Mutating a minibinder against peptide methionine sulfoxide reductase

The target is peptide methionine sulfoxide reductase from Actinomycetes.

Target sequence: MAEPLLDLLARVPTGWSAVRFAGARWGLRRTEAAGGRSVAVYAEELGGSGVVSANVYLTDAGAVLRPCEMPAERVLSFLRGWVPLEGPESRIG

Starting binder sequence: NSEEEGDLLLDYMKIAFEVMEAVQKLVEKGGLSEKELEKEFKKIKKEYLKDIEKKVKKHGSKRLEKRVKRQSKSLDKEVEEFLDAQFN

Modelled complex:
């Protein structure tokens, strides 16, 4: 399934989230710049050394993925495969 | 244990995001130069992260301290890029 990059990005909450990917816990972060036309995605394996990092530029023609020193497949695999952690965050506010 | 250290690392990352949000709000408010915003960023960063940094130093492994240092540098870089984009 070749989901559009824009749909994959839409799943990622702004800020840091605790997620699971490939059996491990990761921190996943979405940040925005330039009024939302540039989106940075970063993820770091909490109990290991895995890293995913990319910028996505939102253009009139669509979203353009710019991985940060890694293959695009690595970023896309993560974006397709992460799931939220059950009961991940305290609601004490 | 590694789960506890994972939780500390995640807490650090969440607080670092709050620092970025605070800087973004200062930029939105306006009236400060890039240099003034850099000064405010360092003050906010120190204030927000002091408690979690103490926990990491007191209870964390060298591996956790190294990862937290990496996150601290990442925050610095992200704020520098954000401010650069606002003023250039």
């Amino acid at each position: 399934m070749a989901e559009p990059l824009l749909d994959l990005l839409a799943r990622v909450p702004t800020g840091w989230s605790a997620v699971r990917f490939a059996g491990a816990r990761w921190g996943l972060r979405r940040t925005e710049a330039a009024g939302g036309r540039s989106v940075a995605v970063y993820a770091e394996e909490l109990g290991g050394s895995g890293v995913v990092s990319a910028n996505v530029y939102l253009t009139d023609a669509g979203a353009v993925l710019r991985p940060c020193e890694m293959p695009a497949e690595r970023v896309l695999s993560f974006l397709r495969g992460w799931v939220p952690l059950e009961g991940p965050e305290s609601r004490i506010g | 244990n590694s789960e506890e250290e994972g939780d500390l690392l995640l807490d650090y990352m969440k607080i670092a995001f709050e620092v970025m949000e605070a800087v973004q709000k200062l930029v939105e408010k306006g009236g400060l130069s890039e240099k003034e915003l850099e000064k405010e960023f360092k003050k906010i960063k120190k204030e927000y992260l002091k408690d979690i940094e103490k926990k990491v130093k007191k209870h964390g492994s060298k591996r956790l301290e190294k990862r937290v240092k990496r996150q601290s540098k990442s925050l610095d870089k992200e704020v520098e890029e954000f401010l650069d984009a606002q003023f250039n």

Every structure here, and every gain or loss in binding, is a computational estimate rather than a measurement.

What happens when the binder's first helix takes E3→Q and L9→K together? Predicted affinity falls. Binder L9 rested against the target's L46, and E3 grazed the target's R25, but the mutant cannot be placed reliably. A charged lysine is probably a poor partner for leucine, though either mutation could be responsible. The starting design remains the parent, the best design so far, on which each step is made.

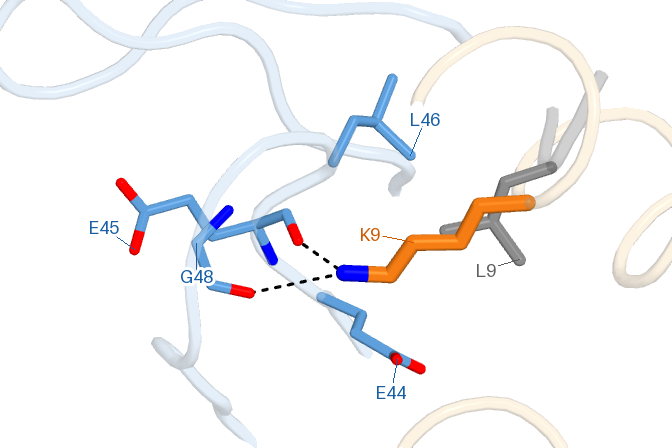
Binder mutation L9→K, with the old side chain in gray, the new one in orange, and target residues E44, E45, L46 and G48 in blue. Dashes in these pictures mark polar contacts in a single prediction; the discussion ignores those that don't recur across predictions.

And if position 9 stays hydrophobic, with L9→F alone? This is predicted to be deleterious too, and the parent stands. No dependable binding mode emerges, so we can only infer that a rigid ring fits beside target L46 less well than leucine does.

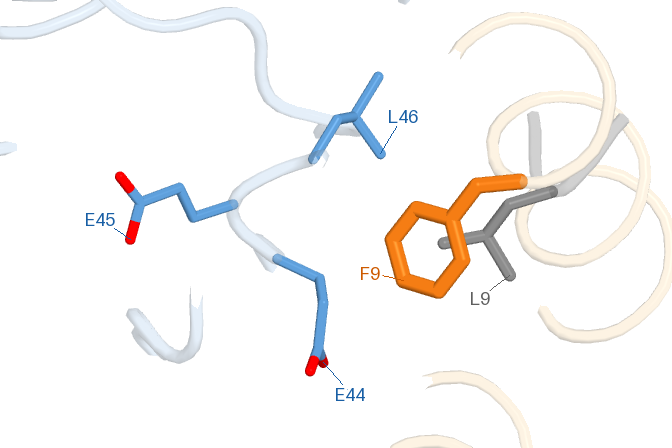
L9→F on the binder, beside target E44, E45 and L46.

What about D11→L in the first helix with S74→K in the third? Computed binding goes up, and both mutations are carried forward. Neither old residue had a lasting contact. Now L11 brushes the target's I92, while K74 sits near the target's R29, a like charge. Leucine beside isoleucine looks the more favorable change, but this step does not separate them.

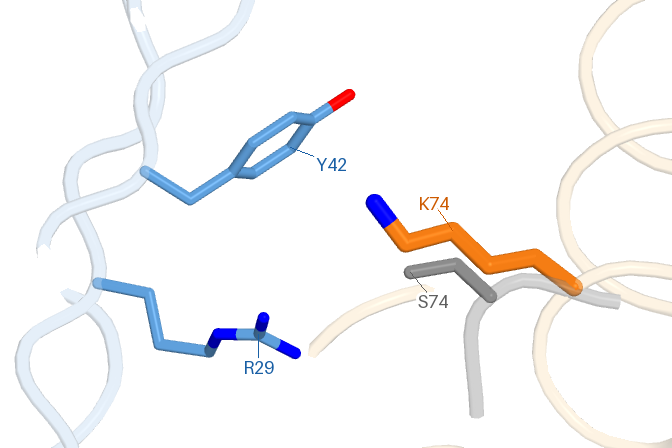
S74→K on the binder, with target R29 and Y42.

Suppose the first helix now takes D7→N and the reversal L11→D. Which way does it go? Predicted affinity decreases, and the pair is dropped. Binder D7 formed a salt bridge with target R25, which neutral asparagine cannot do, and aspartate at 11 removes the hydrophobic side chain near target I92. Either loss could matter, and the modelled complex is too uncertain to say more.

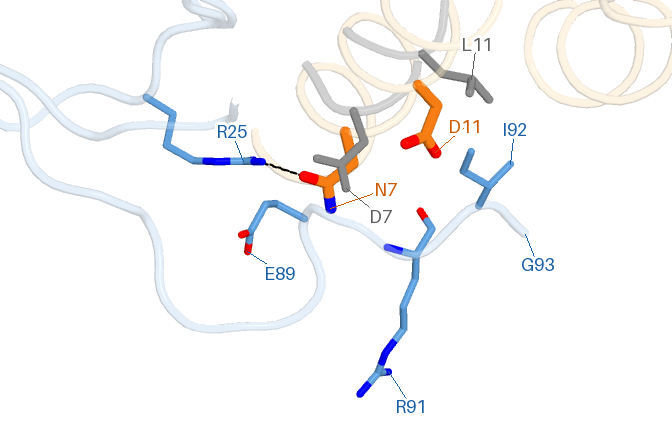
D7→N and L11→D on the binder, with target R25, E89, R91, I92 and G93.

What follows from N1→M, at the binder's amino terminus, and E78→F, in its third helix? Predicted affinity rises sharply, making this the parent. The mutated residues' own contacts do not explain it: M1 gains only a light touch on target G47, and F78 has no persistent partner where E78 skimmed target R29.

The whole binder shifts, however. Its E3 and D7 gain salt bridges to target R91, and D7 also lies against that arginine. In exchange, binder M13 loses its backbone hydrogen bond to target W16, and binder R67 loses its salt bridge to target E44 and its hydrogen bond to the backbone of target E45. The new seating may be the source of the gain, but neither mutation can claim it alone.

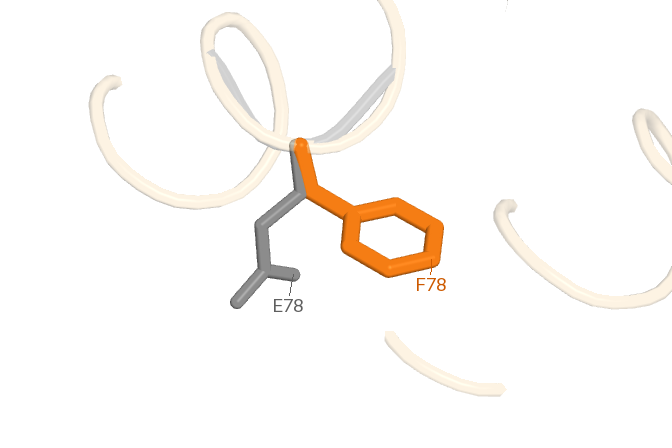
E78→F, with the old binder laid onto the new pose and no target residue near enough to draw.

How does this parent respond to E18→Y in the first helix and R67→T in the third? Computed binding goes down, so neither is kept. Tyrosine relieves the like-charge pairing of binder E18 with target E89 but finds no stable contact. Binder R67 leaned on target G47 and hydrogen-bonded to its backbone, and threonine does neither. Elsewhere, binder D7 and L11 lose their packing with target I92, as does binder K14 with target E89, and this loosening may account for the cost.

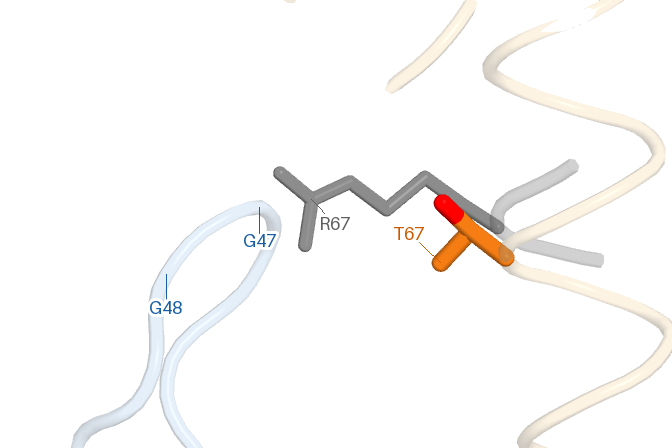
R67→T on the binder, near target G47 and G48.

Then what of R67→D by itself? It is predicted to be beneficial, and D67 joins the parent. Aspartate gives up the hydrogen bond and only just reaches target G47, so the contacts offer no explanation. We do learn that the arginine is dispensable in this pose, which warns against blaming the previous step simply on its lost bond.

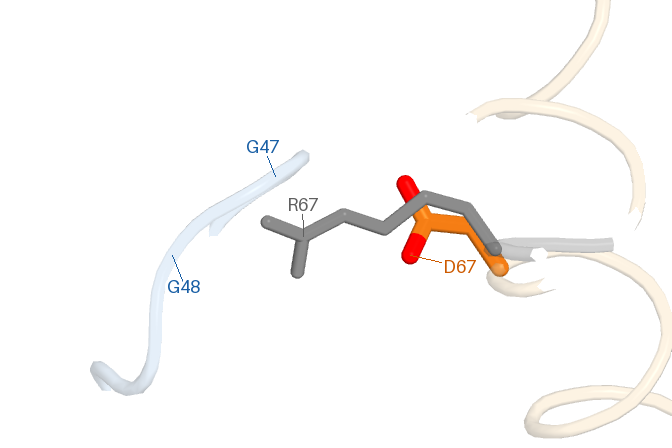
R67→D on the binder, near target G47 and G48.

What would you expect from L11→D paired with I52→V in the second helix? Predicted affinity falls, and the parent is unchanged. Binder L11 has by now settled against target P88, E89 and I92, whereas aspartate holds none of them. Its neighbors suffer too, with D7 losing its packing against target I92, L10 against target P88 and K14 against target E89. Position 52 has no regular contact before or after, so the likelier cause is a carboxylate placed beside nonpolar side chains and a glutamate.

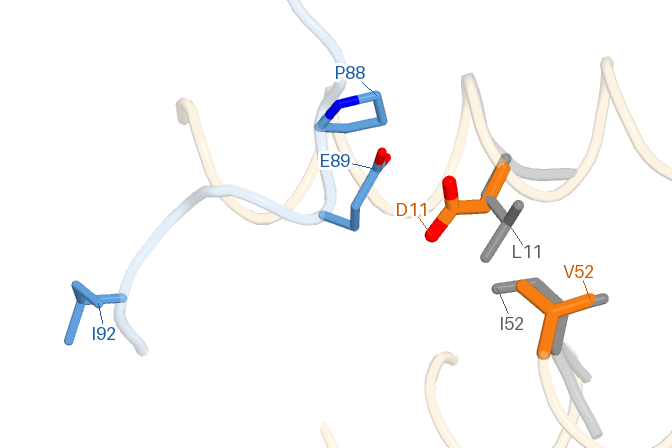
L11→D and I52→V on the binder, with target P88, E89 and I92.

Where do L9→Y in the first helix and Q71→H in the third lead? The combination is predicted to be damaging and is set aside. Tyrosine keeps the contact with target L46 and adds a hydrogen bond to target E44, but histidine loses the one Q71 made to that glutamate. Binder L10 trades target A18 for R25, and binder M13 picks up target G27. Meanwhile binder R63 loses its hydrogen bond to the backbone of target G47, and K74 its packing with target E44. The new contacts apparently do not repay the lost ones.

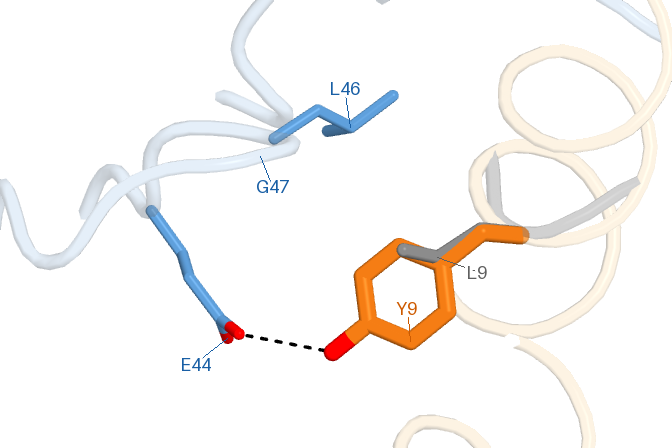
L9→Y on the binder, with target E44, L46 and G47.

What does one extra methylene do, as in D7→E in the first helix? Predicted affinity decreases, so aspartate stays. D7 formed salt bridges with target R25 and R91 while nestling against R91 and I92. Glutamate keeps only the bridge to R25. Binder E3 also loses its bridge to target R91, and L11 its packing with target P88 and E89. Since the charge is the same, side-chain length seems to be what matters.

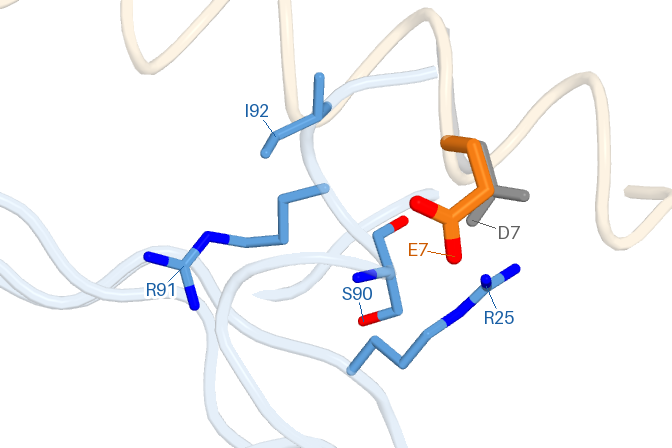
D7→E on the binder, with target R25, S90, R91 and I92.

How about G6→H and K14→A, both in the first helix? Computed binding goes down steeply, and both are discarded. Binder G6 sat just within reach of target R25 and L46, while K14 lay along target W16 and E89 and formed a salt bridge with the latter. Alanine cannot supply that reach or charge, and histidine may crowd the interface, but without a trustworthy pose these remain inferences.

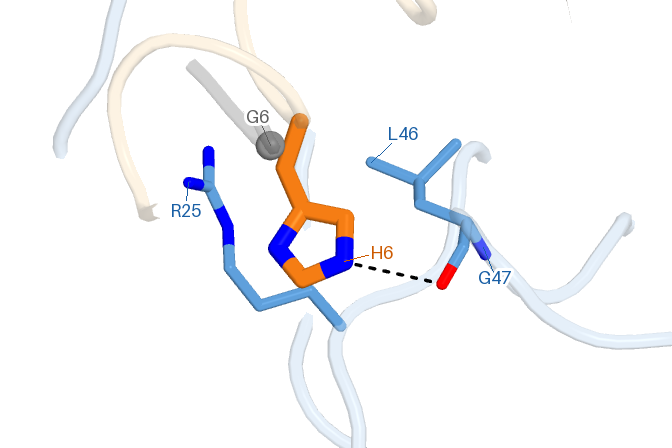
G6→H on the binder, with target R25, L46 and G47.

What if the same helix carries E3→K and L9→F? The pair is predicted to be strongly deleterious, and the parent stands. Binder E3 made a backbone hydrogen bond to target R25 and a salt bridge to target R91, and L9 lay against target L46. The mutant has no clear placement. Lysine would bring positive charge toward those arginines, but phenylalanine was already unfavorable alone on an earlier parent, so the charge reversal need not be the whole story.

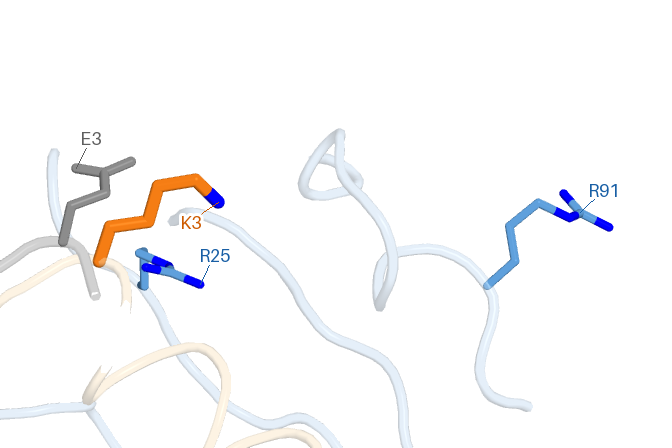
E3→K on the binder, with target R25 and R91.

Take L10→F in the first helix with K55→L in the second. What is your guess? Predicted affinity falls a long way, and neither is retained. Binder L10 was tucked among target W16, A18, L46 and P88, whereas K55 only skimmed target I92 and G93. No convincing arrangement is found for the mutant. A ring too bulky for the leucine's niche is the natural suspect, although position 55 cannot be cleared.

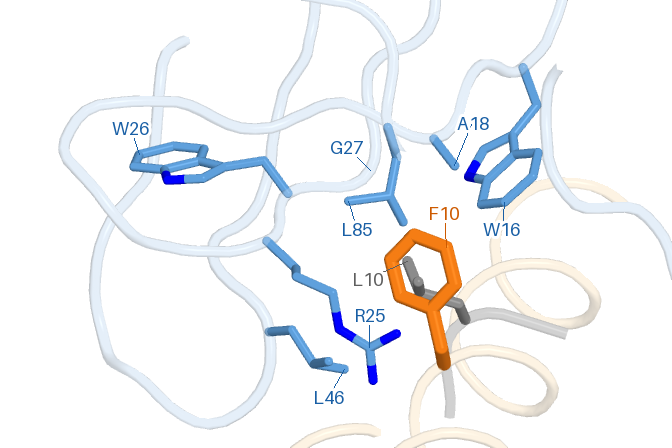
L10→F on the binder, among target residues including W16, A18, R25 and L46.

And L10→K together with K14→R, one helical turn apart? Predicted affinity decreases greatly, leaving the parent in place. The binder adopts a different pose. Instead of occupying the hydrophobic niche, K10 hydrogen-bonds to the backbone of target E45 and G48 and touches target S49. Position 14 leaves target W16 and E89 to lie against target Y42 and form a salt bridge with E44. These largely polar contacts seem a poor replacement for a buried leucine.

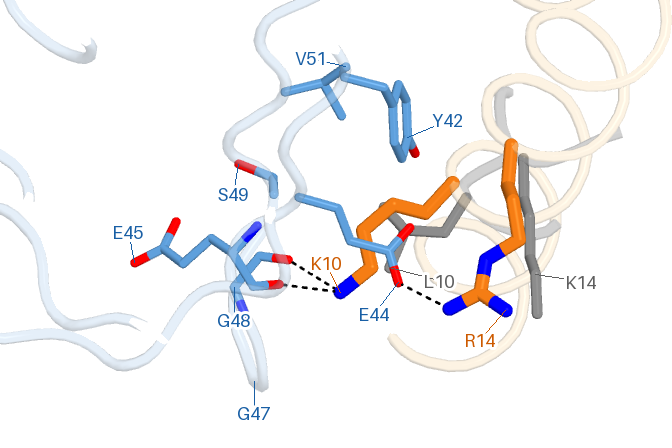
L10→K and K14→R, with the old binder laid onto the new pose, near target residues including Y42, E44, E45, G48 and S49.

What comes of E3→S and L11→Y in the first helix? Computed binding goes down, and the step is not kept. Serine loses the salt bridge to target R91, and the backbone hydrogen bond to target R25 fades to a glancing contact. Tyrosine still meets target P88 and E89, and binder K14 gains P88, but neither Y11 nor D7 now rests on target I92. The weaker hold on R91 and I92 is a plausible cause.

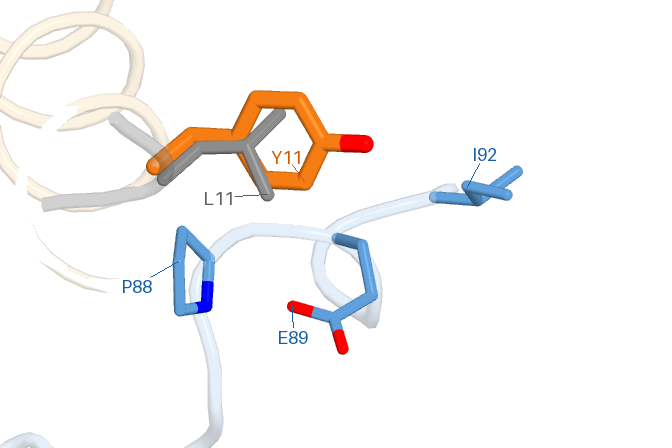
L11→Y on the binder, with target P88, E89 and I92.

How does that helix fare with two more acids, G6→E and K14→E? They are predicted to be severely damaging and are dropped. E6 looks well placed, lying against target R25 and L46 and forming a salt bridge with R25. But E14, while still touching target W16, loses the lysine's packing and salt bridge with target E89. Binder D7 also lets go of target I92, and L10 and L11 of target P88. Repulsion between binder E14 and target E89 may outweigh anything gained at position 6.

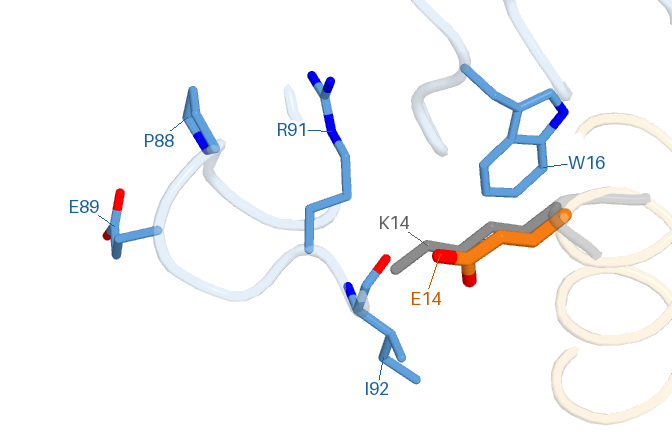
K14→E on the binder, with target W16, P88, E89, R91 and I92.

What about L10→N alone, a polar side chain of roughly leucine's size? Predicted affinity falls sharply, and leucine stays. The binder can no longer be positioned with any certainty. Presumably an amide among target W16, A18, L46 and P88 would shed water without finding good hydrogen-bond partners. With the phenylalanine and lysine variants, this suggests that the site needs both hydrophobicity and a suitable shape.

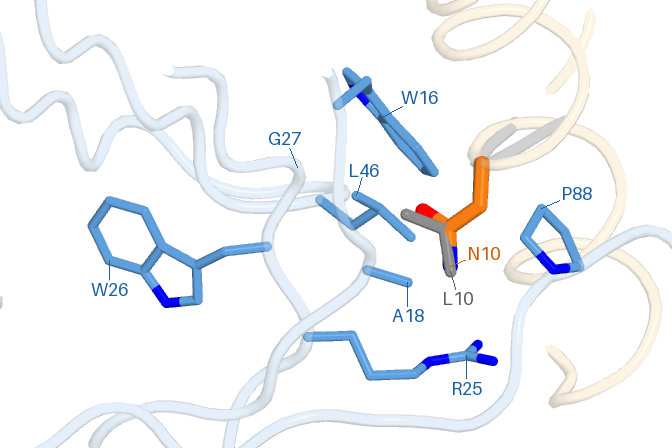
L10→N, with the variant laid onto the parent's pose, among target residues including W16, A18, L46 and P88.

The best design of the series therefore carries N1→M, D11→L, R67→D, S74→K and E78→F. Its predicted affinity is far above that of the start, and its interface is modelled with confidence.

Final binder sequence: MSEEEGDLLLLYMKIAFEVMEAVQKLVEKGGLSEKELEKEFKKIKKEYLKDIEKKVKKHGSKRLEKDVKRQSKKLDKFVEEFLDAQFN

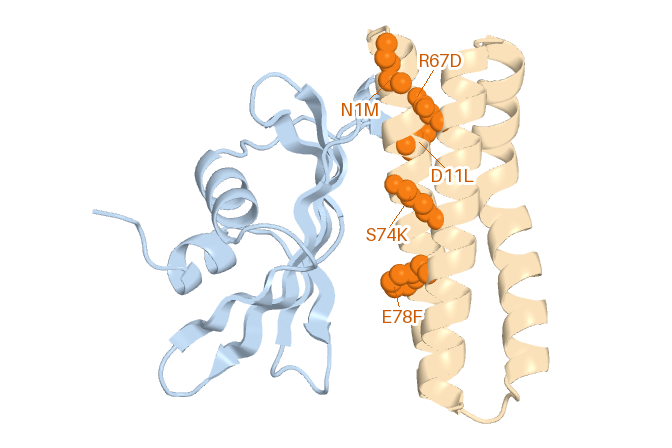
The whole final complex, with the target in pale blue, the binder in pale orange and the side chains that differ from the start as orange spheres.

So what does this target want from a binder? The predictions favor an interface carried mainly by the first helix, with leucine at 10 among target W16, A18, L46 and P88, leucine at 9 against target L46, and leucine at 11 against target P88, E89 and I92. Binder M13, F17 and M20 extend that surface across target W16, R29 and T31, although no step tests them.

Around this core, the predictions favor complementary charges: a short acid at 7 for target R25 and R91, glutamate at 3 for R91, and lysine at 14 for target W16 and E89, though the evidence at 3 and 14 comes only from paired mutations. In the third helix, Q71 and K74 engage target E44, R63 bonds to the backbone of target G47, and aspartate is preferred to arginine at 67. Binder M1 and F78 are favored as a pair despite little direct contact.

The predictions argue against polar side chains at 10, phenylalanine at 9 and a longer acid at 7. Less directly, they discourage aromatic rings at 10 or 11, aspartate at 11, and removing or reversing the charge at 3 or 14. They also favor preserving the hold on the target's stretch from P88 to I92 over adding an isolated polar contact elsewhere.